Biochemist: The target is a DUF4189 domain-containing protein from Gordonia.

Target sequence: MSMKRLIASVGIAAGLITTGAVAPTTPTADAAGTWGAIAWAYNGRAAGGYGSSTPGPAIREAKRRCGPQCGYFTFHDSCGAIAYQFSYGYNERRTRIARVWGYPSHRSARQAARNRLGWVTRVNSVCSWG

Starting minibinder: NYYYELKKKYPGAPPRSLRRAARYLREARRSGSRRARRRAAEAAAVELHNPPPSSGGRPRAQVEEFNLSGEDLDEFIYLLLSIN

Predicted complex (target, then binder):
Amino acid sequence: MSMKRLIASVGIAAGLITTGAVAPTTPTADAAGTWGAIAWAYNGRAAGGYGSSTPGPAIREAKRRCGPQCGYFTFHDSCGAIAYQFSYGYNERRTRIARVWGYPSHRSARQAARNRLGWVTRVNSVCSWG
Amino acid sequence: NYYYELKKKYPGAPPRSLRRAARYLREARRSGSRRARRRAAEAAAVELHNPPPSSGGRPRAQVEEFNLSGEDLDEFIYLLLSIN
Repeated sequence: MSMKRLIASVGIAAGLITTGAVAPTTPTADAAGTWGAIAWAYNGRAAGGYGSSTPGPAIREAKRRCGPQCGYFTFHDSCGAIAYQFSYGYNERRTRIARVWGYPSHRSARQAARNRLGWVTRVNSVCSWG
Repeated sequence: NYYYELKKKYPGAPPRSLRRAARYLREARRSGSRRARRRAAEAAAVELHNPPPSSGGRPRAQVEEFNLSGEDLDEFIYLLLSIN
């Protein structure tokens, strides 16, 4: 049963596929620079927002997709990423999280997040331009 | 008062984030459900680890660890306040 179906579809799963990289068609933010945001939760859910001239709209979109209790971070004219490392001991789940921002590309942001953890269960990236 | 303790530990955090985190910690302390207490504590931890909007050009990173299983909730809240 999935009471969260609508939220999950907006969040596009915690393994967020917003790296789906179609050339952006919204040039209006280019003149003033653009903001991106990643919203996140400790359970691995993450979502992005981008393409806005101020941080607020990107944050709101990311949180709308991720959920009301999600945290966030922002970046200007750059890319960010979040990576998770889930490991399980006898009676515990350990969660390590790397958040990076200020990177020039999706790949560099994701690689930086991976490098901080050594190995990752999931990693997602967002660039302010898409 | 969680707000005051949090402000001492996170002096650069926005007041809104401190208020939300303090509220979540109070909720965690009062909850009768282990699951609800854990969720509230997680939400507080999230609020306390939100960096300010990035205005600098240099790449930045932040890493944190969060252990959810087996621990006494009071010890978990204590760890959040002490930041280690």

All structures and binding outcomes here are computed predictions, not measurements.

Which way does affinity shift with phenylalanine in place of binder Glu42 and leucine in place of Phe66? Both original residues rest against target Tyr42, and Phe66 pairs backbones with target Thr95.

Structural biologist: Downward; predicted affinity drops. No reliable binding pose emerges, and neither mutation can be blamed alone. The starting design remains the incumbent.

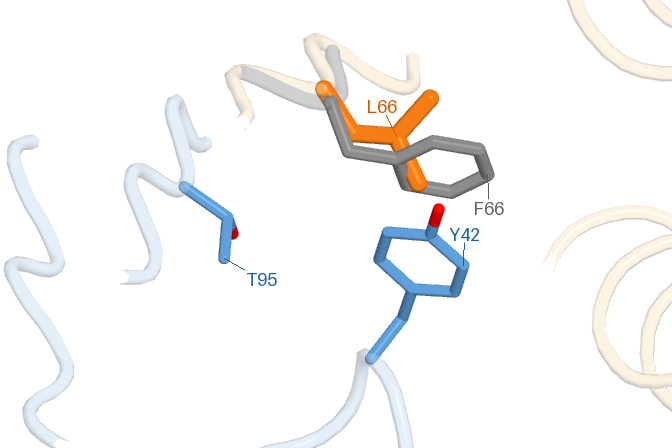
Leucine in place of Phe66 near target Tyr42 and Thr95, with the old side chain gray, the new orange and target residues blue. Throughout, dashed lines are the polar contacts of just the one model drawn; the text goes by what most predictions agree on, which may be fewer bonds.

Biochemist: Binder Glu47 has no steady target contact. Does glutamine in its place weaken binding, as my colleague thinks?

Structural biologist: No, predicted binding strengthens, making this the incumbent. Gln47 hydrogen-bonds to the backbone of target Gln69 and Cys70, and binder Val46 gains contact with that cysteine. The amide probably helps by donating hydrogen bonds, which a carboxylate cannot.

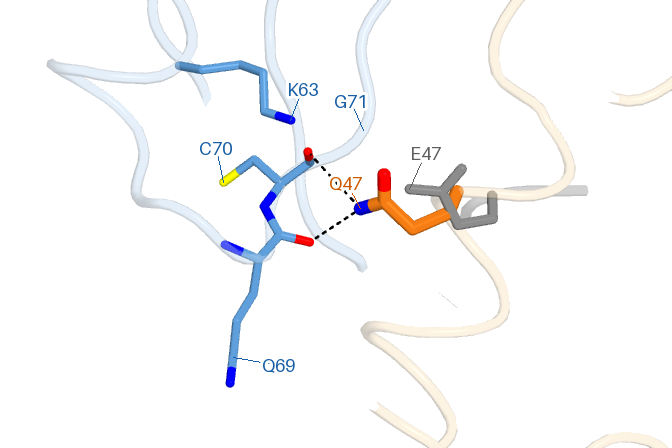
Glutamine in place of Glu47, with target Gln69 and Cys70.

Biochemist: How does arginine in place of Glu42, which touches target Tyr42, rank against the incumbent?

Structural biologist: Far below it in predicted binding, with no dependable pose. Reversing the charge or lengthening the side chain may disturb this helix contact.

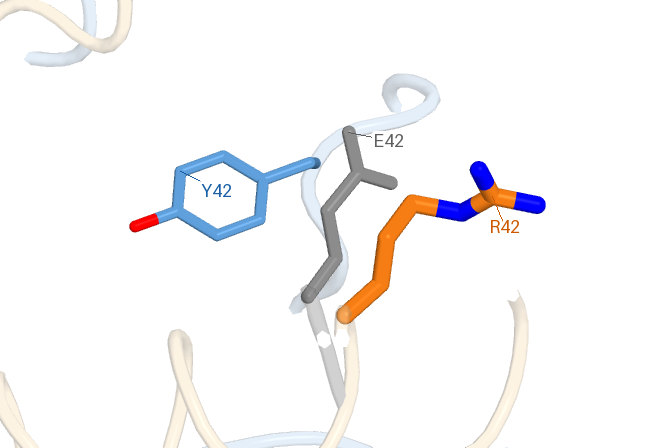
Arginine in place of Glu42, with target Tyr42.

Biochemist: The binder's loop residue Asn50 touches target Tyr72 and hydrogen-bonds to its backbone. Would valine in its place make binding worse or better?

Structural biologist: Worse, by prediction. The pose shifts, Val50 meets target Gln69, and binder Gln47 loses its bond to target Cys70. Valine's side chain cannot hydrogen-bond, which probably frees an anchor.

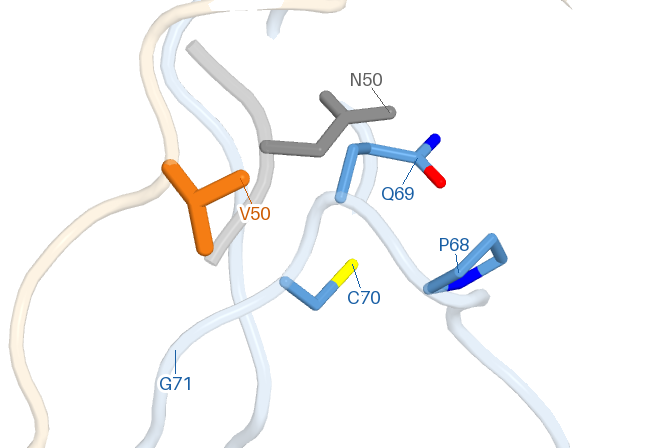
Valine in place of Asn50 near target Gln69, with the old binder laid onto the new pose.

Biochemist: Is tyrosine in place of Phe66, which now only grazes target Thr95, expected to increase affinity?

Structural biologist: No, a decrease is expected. Tyr66 does lie against target Tyr42, so the contacts leave the loss unexplained.

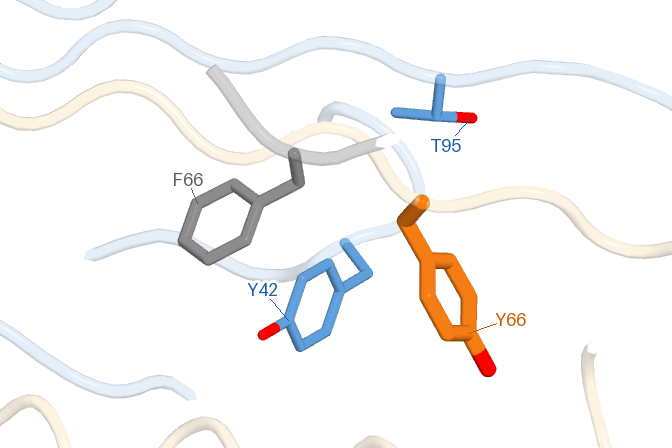
Tyrosine in place of Phe66 near target Tyr42 and Thr95, with the old binder laid onto the new pose.

Biochemist: Which way does affinity move with asparagine in place of Ala61, a loop residue lacking a steady target partner?

Structural biologist: Upward, by prediction, and this variant becomes the incumbent. Asn61 pairs backbones with target Trp101 and Gly102 and leans on Tyr103, while binder Glu65 gains contact with target Arg116 and Leu117. Since the hydrogen bonds use main-chain atoms, asparagine may favor a loop shape that fits the target strand.

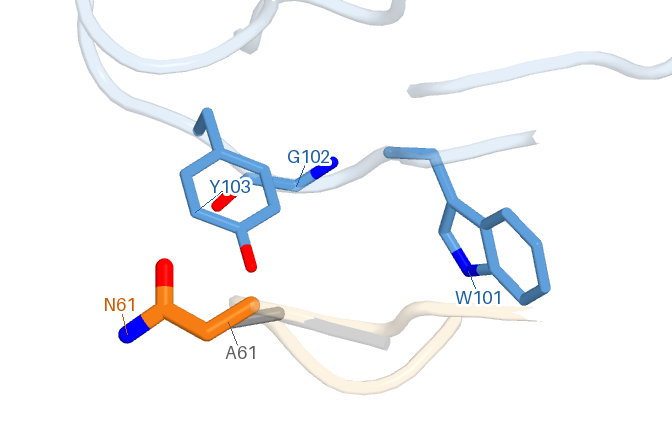
Asparagine in place of Ala61, with target Trp101, Gly102 and Tyr103.

Biochemist: Binder Glu42 still touches target Tyr42. Is my colleague right that arginine in its place weakens this incumbent's binding?

Structural biologist: Yes, a large loss is again predicted, with no settled pose. Repulsion from nearby target Arg93 might contribute.

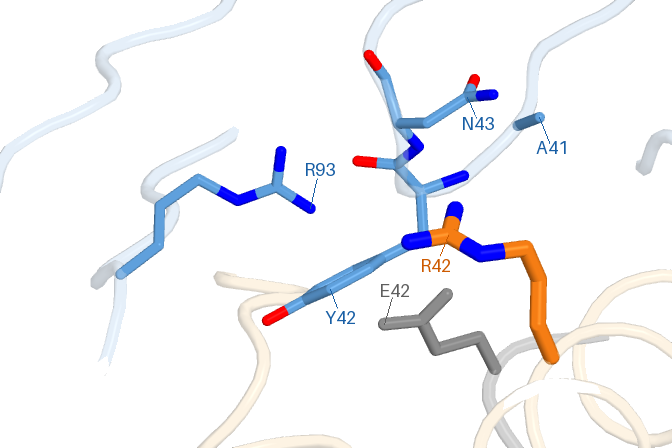
Arginine in place of Glu42, laid onto the earlier pose near target Tyr42 and Arg93.

Biochemist: Where does proline in place of Arg58, which lies against target Trp101, rank?

Structural biologist: Far below the incumbent in modelled binding, without a convincing pose. Proline removes a long side chain and restricts the backbone; either could upset this loop.

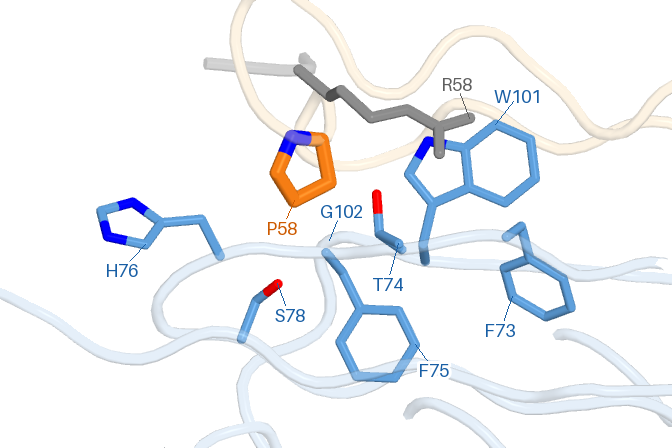
Proline in place of Arg58, with target His76 and Trp101.

Biochemist: Would alanine in place of Asn50, the backbone-bonding partner of target Tyr72, help or hurt?

Structural biologist: It is predicted to hurt. The binder adopts a different pose, with Ala50 against target Tyr42. Both alanine and valine fall short, suggesting that the amide's hydrogen bond matters.

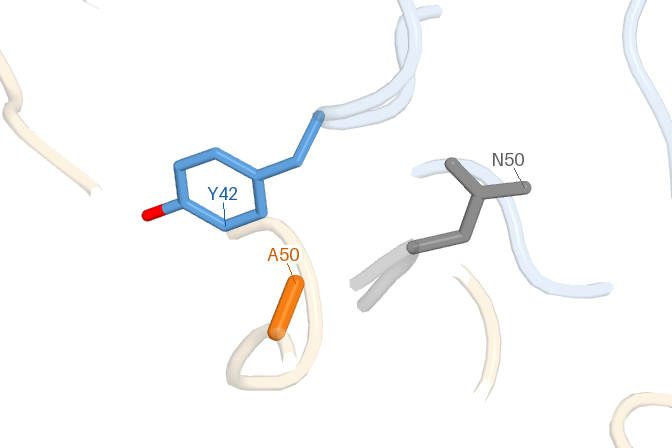
Alanine in place of Asn50 near target Tyr42, with the old binder laid onto the new pose.

Biochemist: Should glutamate in place of Val63, which contacts target Val100 and Arg116, increase affinity?

Structural biologist: No, little change is expected, so the incumbent stays. Glu63 still touches target Val100 and hydrogen-bonds to Tyr103, but binder Asn61 loses its backbone bond with target Trp101. Gain and loss may cancel.

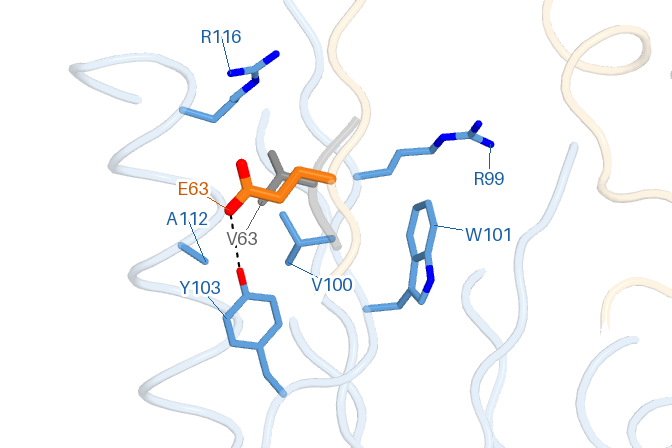
Glutamate in place of Val63, with target Val100, Tyr103 and Arg116.

Biochemist: In which direction does histidine in place of Tyr24, which sits against target Gln69, shift affinity?

Structural biologist: Downward, in the prediction. His24 keeps that contact, and binder His49 gains one with target Trp40, so the contacts offer no clear reason.

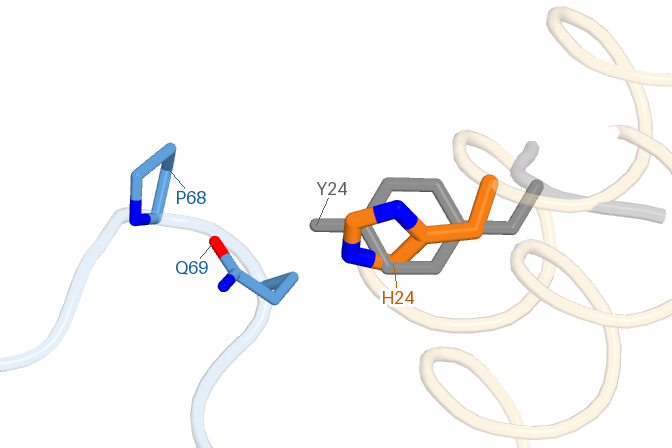
Histidine in place of Tyr24, with target Pro68 and Gln69.

Biochemist: Binder Gly70 hydrogen-bonds through its backbone to target Glu92. My colleague thinks valine in its place weakens binding. Do you agree?

Structural biologist: Yes, predicted binding is much poorer, and the pose is uncertain. A branched side chain may crowd this helix position or disfavor a backbone shape that glycine allows.

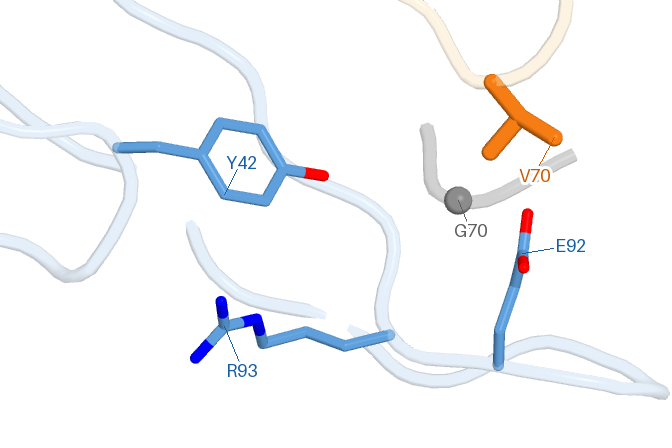
Valine in place of Gly70, laid onto the earlier pose near target Glu92 and Arg93.

Biochemist: How does glutamate in place of Arg20, which sits near the likewise positive target Lys63, rank?

Structural biologist: Far below the incumbent in predicted affinity, with no trustworthy pose. Simple charge pairing suggests the opposite, so this contact doesn't explain the result.

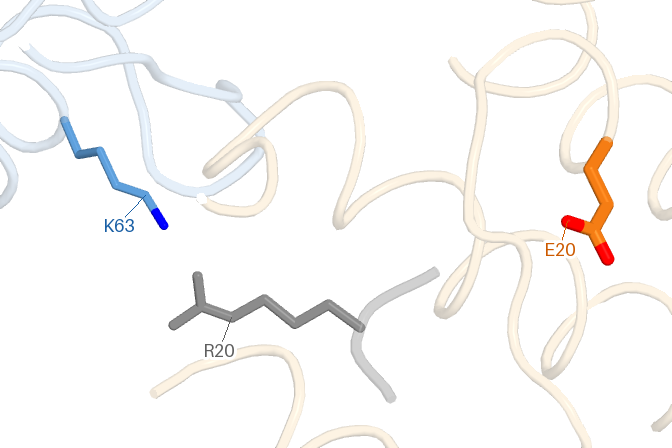
Glutamate in place of Arg20, laid onto the earlier pose near target Lys63.

Biochemist: Would lysine in place of Pro59, which just brushes target Trp101, make binding worse or better?

Structural biologist: Better, by prediction, giving a new incumbent. Lys59 only skims target Trp101 and Gly102, but its neighbors engage. Binder Gly56 hydrogen-bonds to target Trp101, Gly57 pairs backbones with target His76, and Arg58 meets target Trp35. Removing proline's constraint probably lets the loop settle.

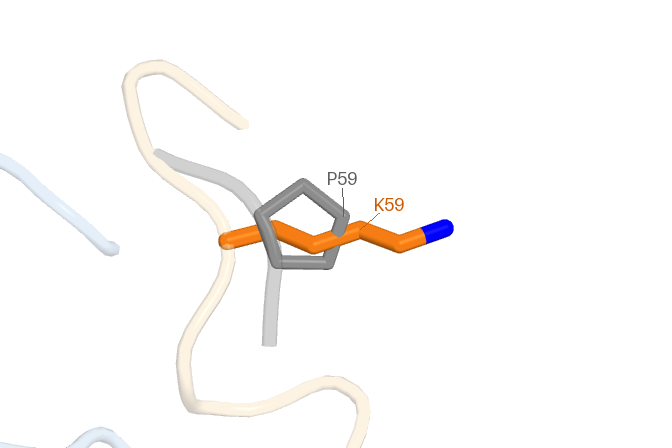
Lysine in place of Pro59, with no target residue close enough to draw.

Biochemist: Binder Asn61 pairs backbones with target Trp101 and Gly102 and touches Tyr103. Is aspartate in its place expected to raise affinity?

Structural biologist: No, a large decrease is expected, and no clear pose emerges. The two side chains are similarly shaped, so the negative charge or the lost amide donor is the likely problem.

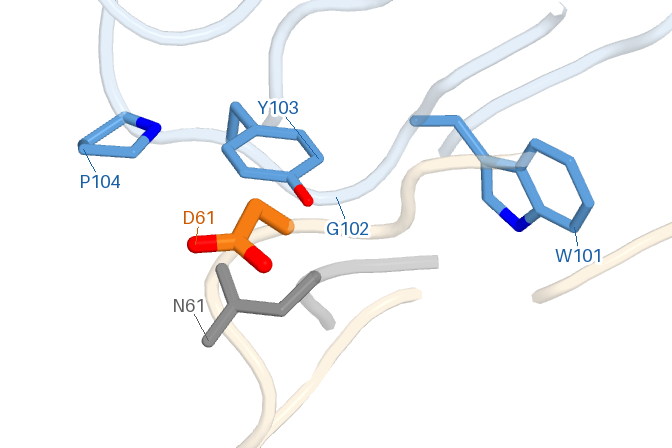
Aspartate in place of Asn61, laid onto the earlier pose near target Trp101, Gly102 and Tyr103.

Biochemist: Which way does affinity go with glutamine in place of Glu64 and leucine in place of Phe66? Glu64 makes a backbone bond and a salt bridge with target Arg99 and touches Trp101. Phe66 now contacts target Trp40, Ile97 and Arg99, pairing backbones with Ile97.

Structural biologist: Upward; predicted affinity rises, and both mutations are kept. Gln64 trades the salt bridge for a hydrogen bond, the other contacts at both positions persist, and binder Val46 regains contact with target Cys70. The strand may fit more comfortably, but neither mutation can take the credit alone.

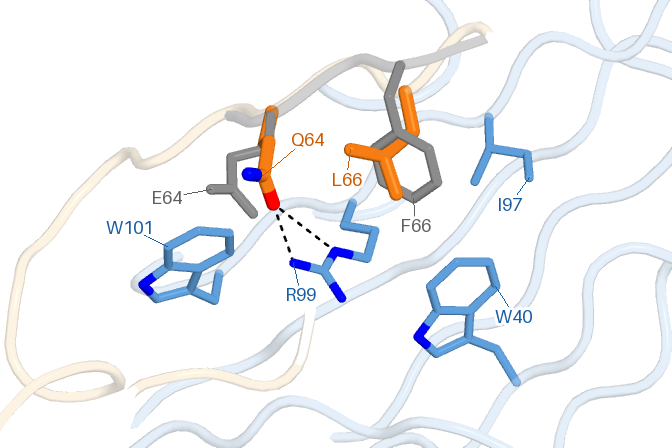
Leucine in place of Phe66 and glutamine in place of Glu64, with target Trp40, Ile97, Arg99 and Trp101.

Biochemist: Which design is best overall?

Structural biologist: That variant, carrying Gln47, Lys59, Asn61, Gln64 and Leu66. It is predicted to bind far better than the start, with a confidently modelled interface.

Its sequence: NYYYELKKKYPGAPPRSLRRAARYLREARRSGSRRARRRAAEAAAVQLHNPPPSSGGRKRNQVQELNLSGEDLDEFIYLLLSIN

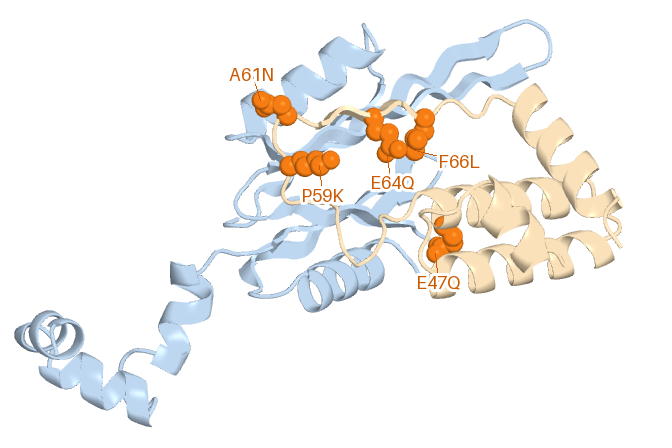
The final complex, with the target pale blue, the binder pale orange and side chains differing from the start as orange spheres.

Biochemist: So what does this target want from a binder?

Structural biologist: The predictions favor backbone pairing along target Ile97 to Gly102, supplied by binder positions 61, 62, 64 and 66. Asparagine suits 61, glutamine at 64 and leucine at 66 work together, and 63 accepts valine or glutamate. The preceding loop fares best with arginine at 58 and lysine at 59.

They also favor amides at binder 47 and 50, hydrogen-bonding to the target backbone at Gln69, Cys70 and Tyr72, with binder Glu42 and the hydrophobic Val46 against target Tyr42.

In the binder, they argue against proline at 58 or 59, arginine at 42, glutamate at 20, aspartate at 61, small nonpolar residues at 50, histidine at 24, tyrosine at 66 and valine in place of Gly70.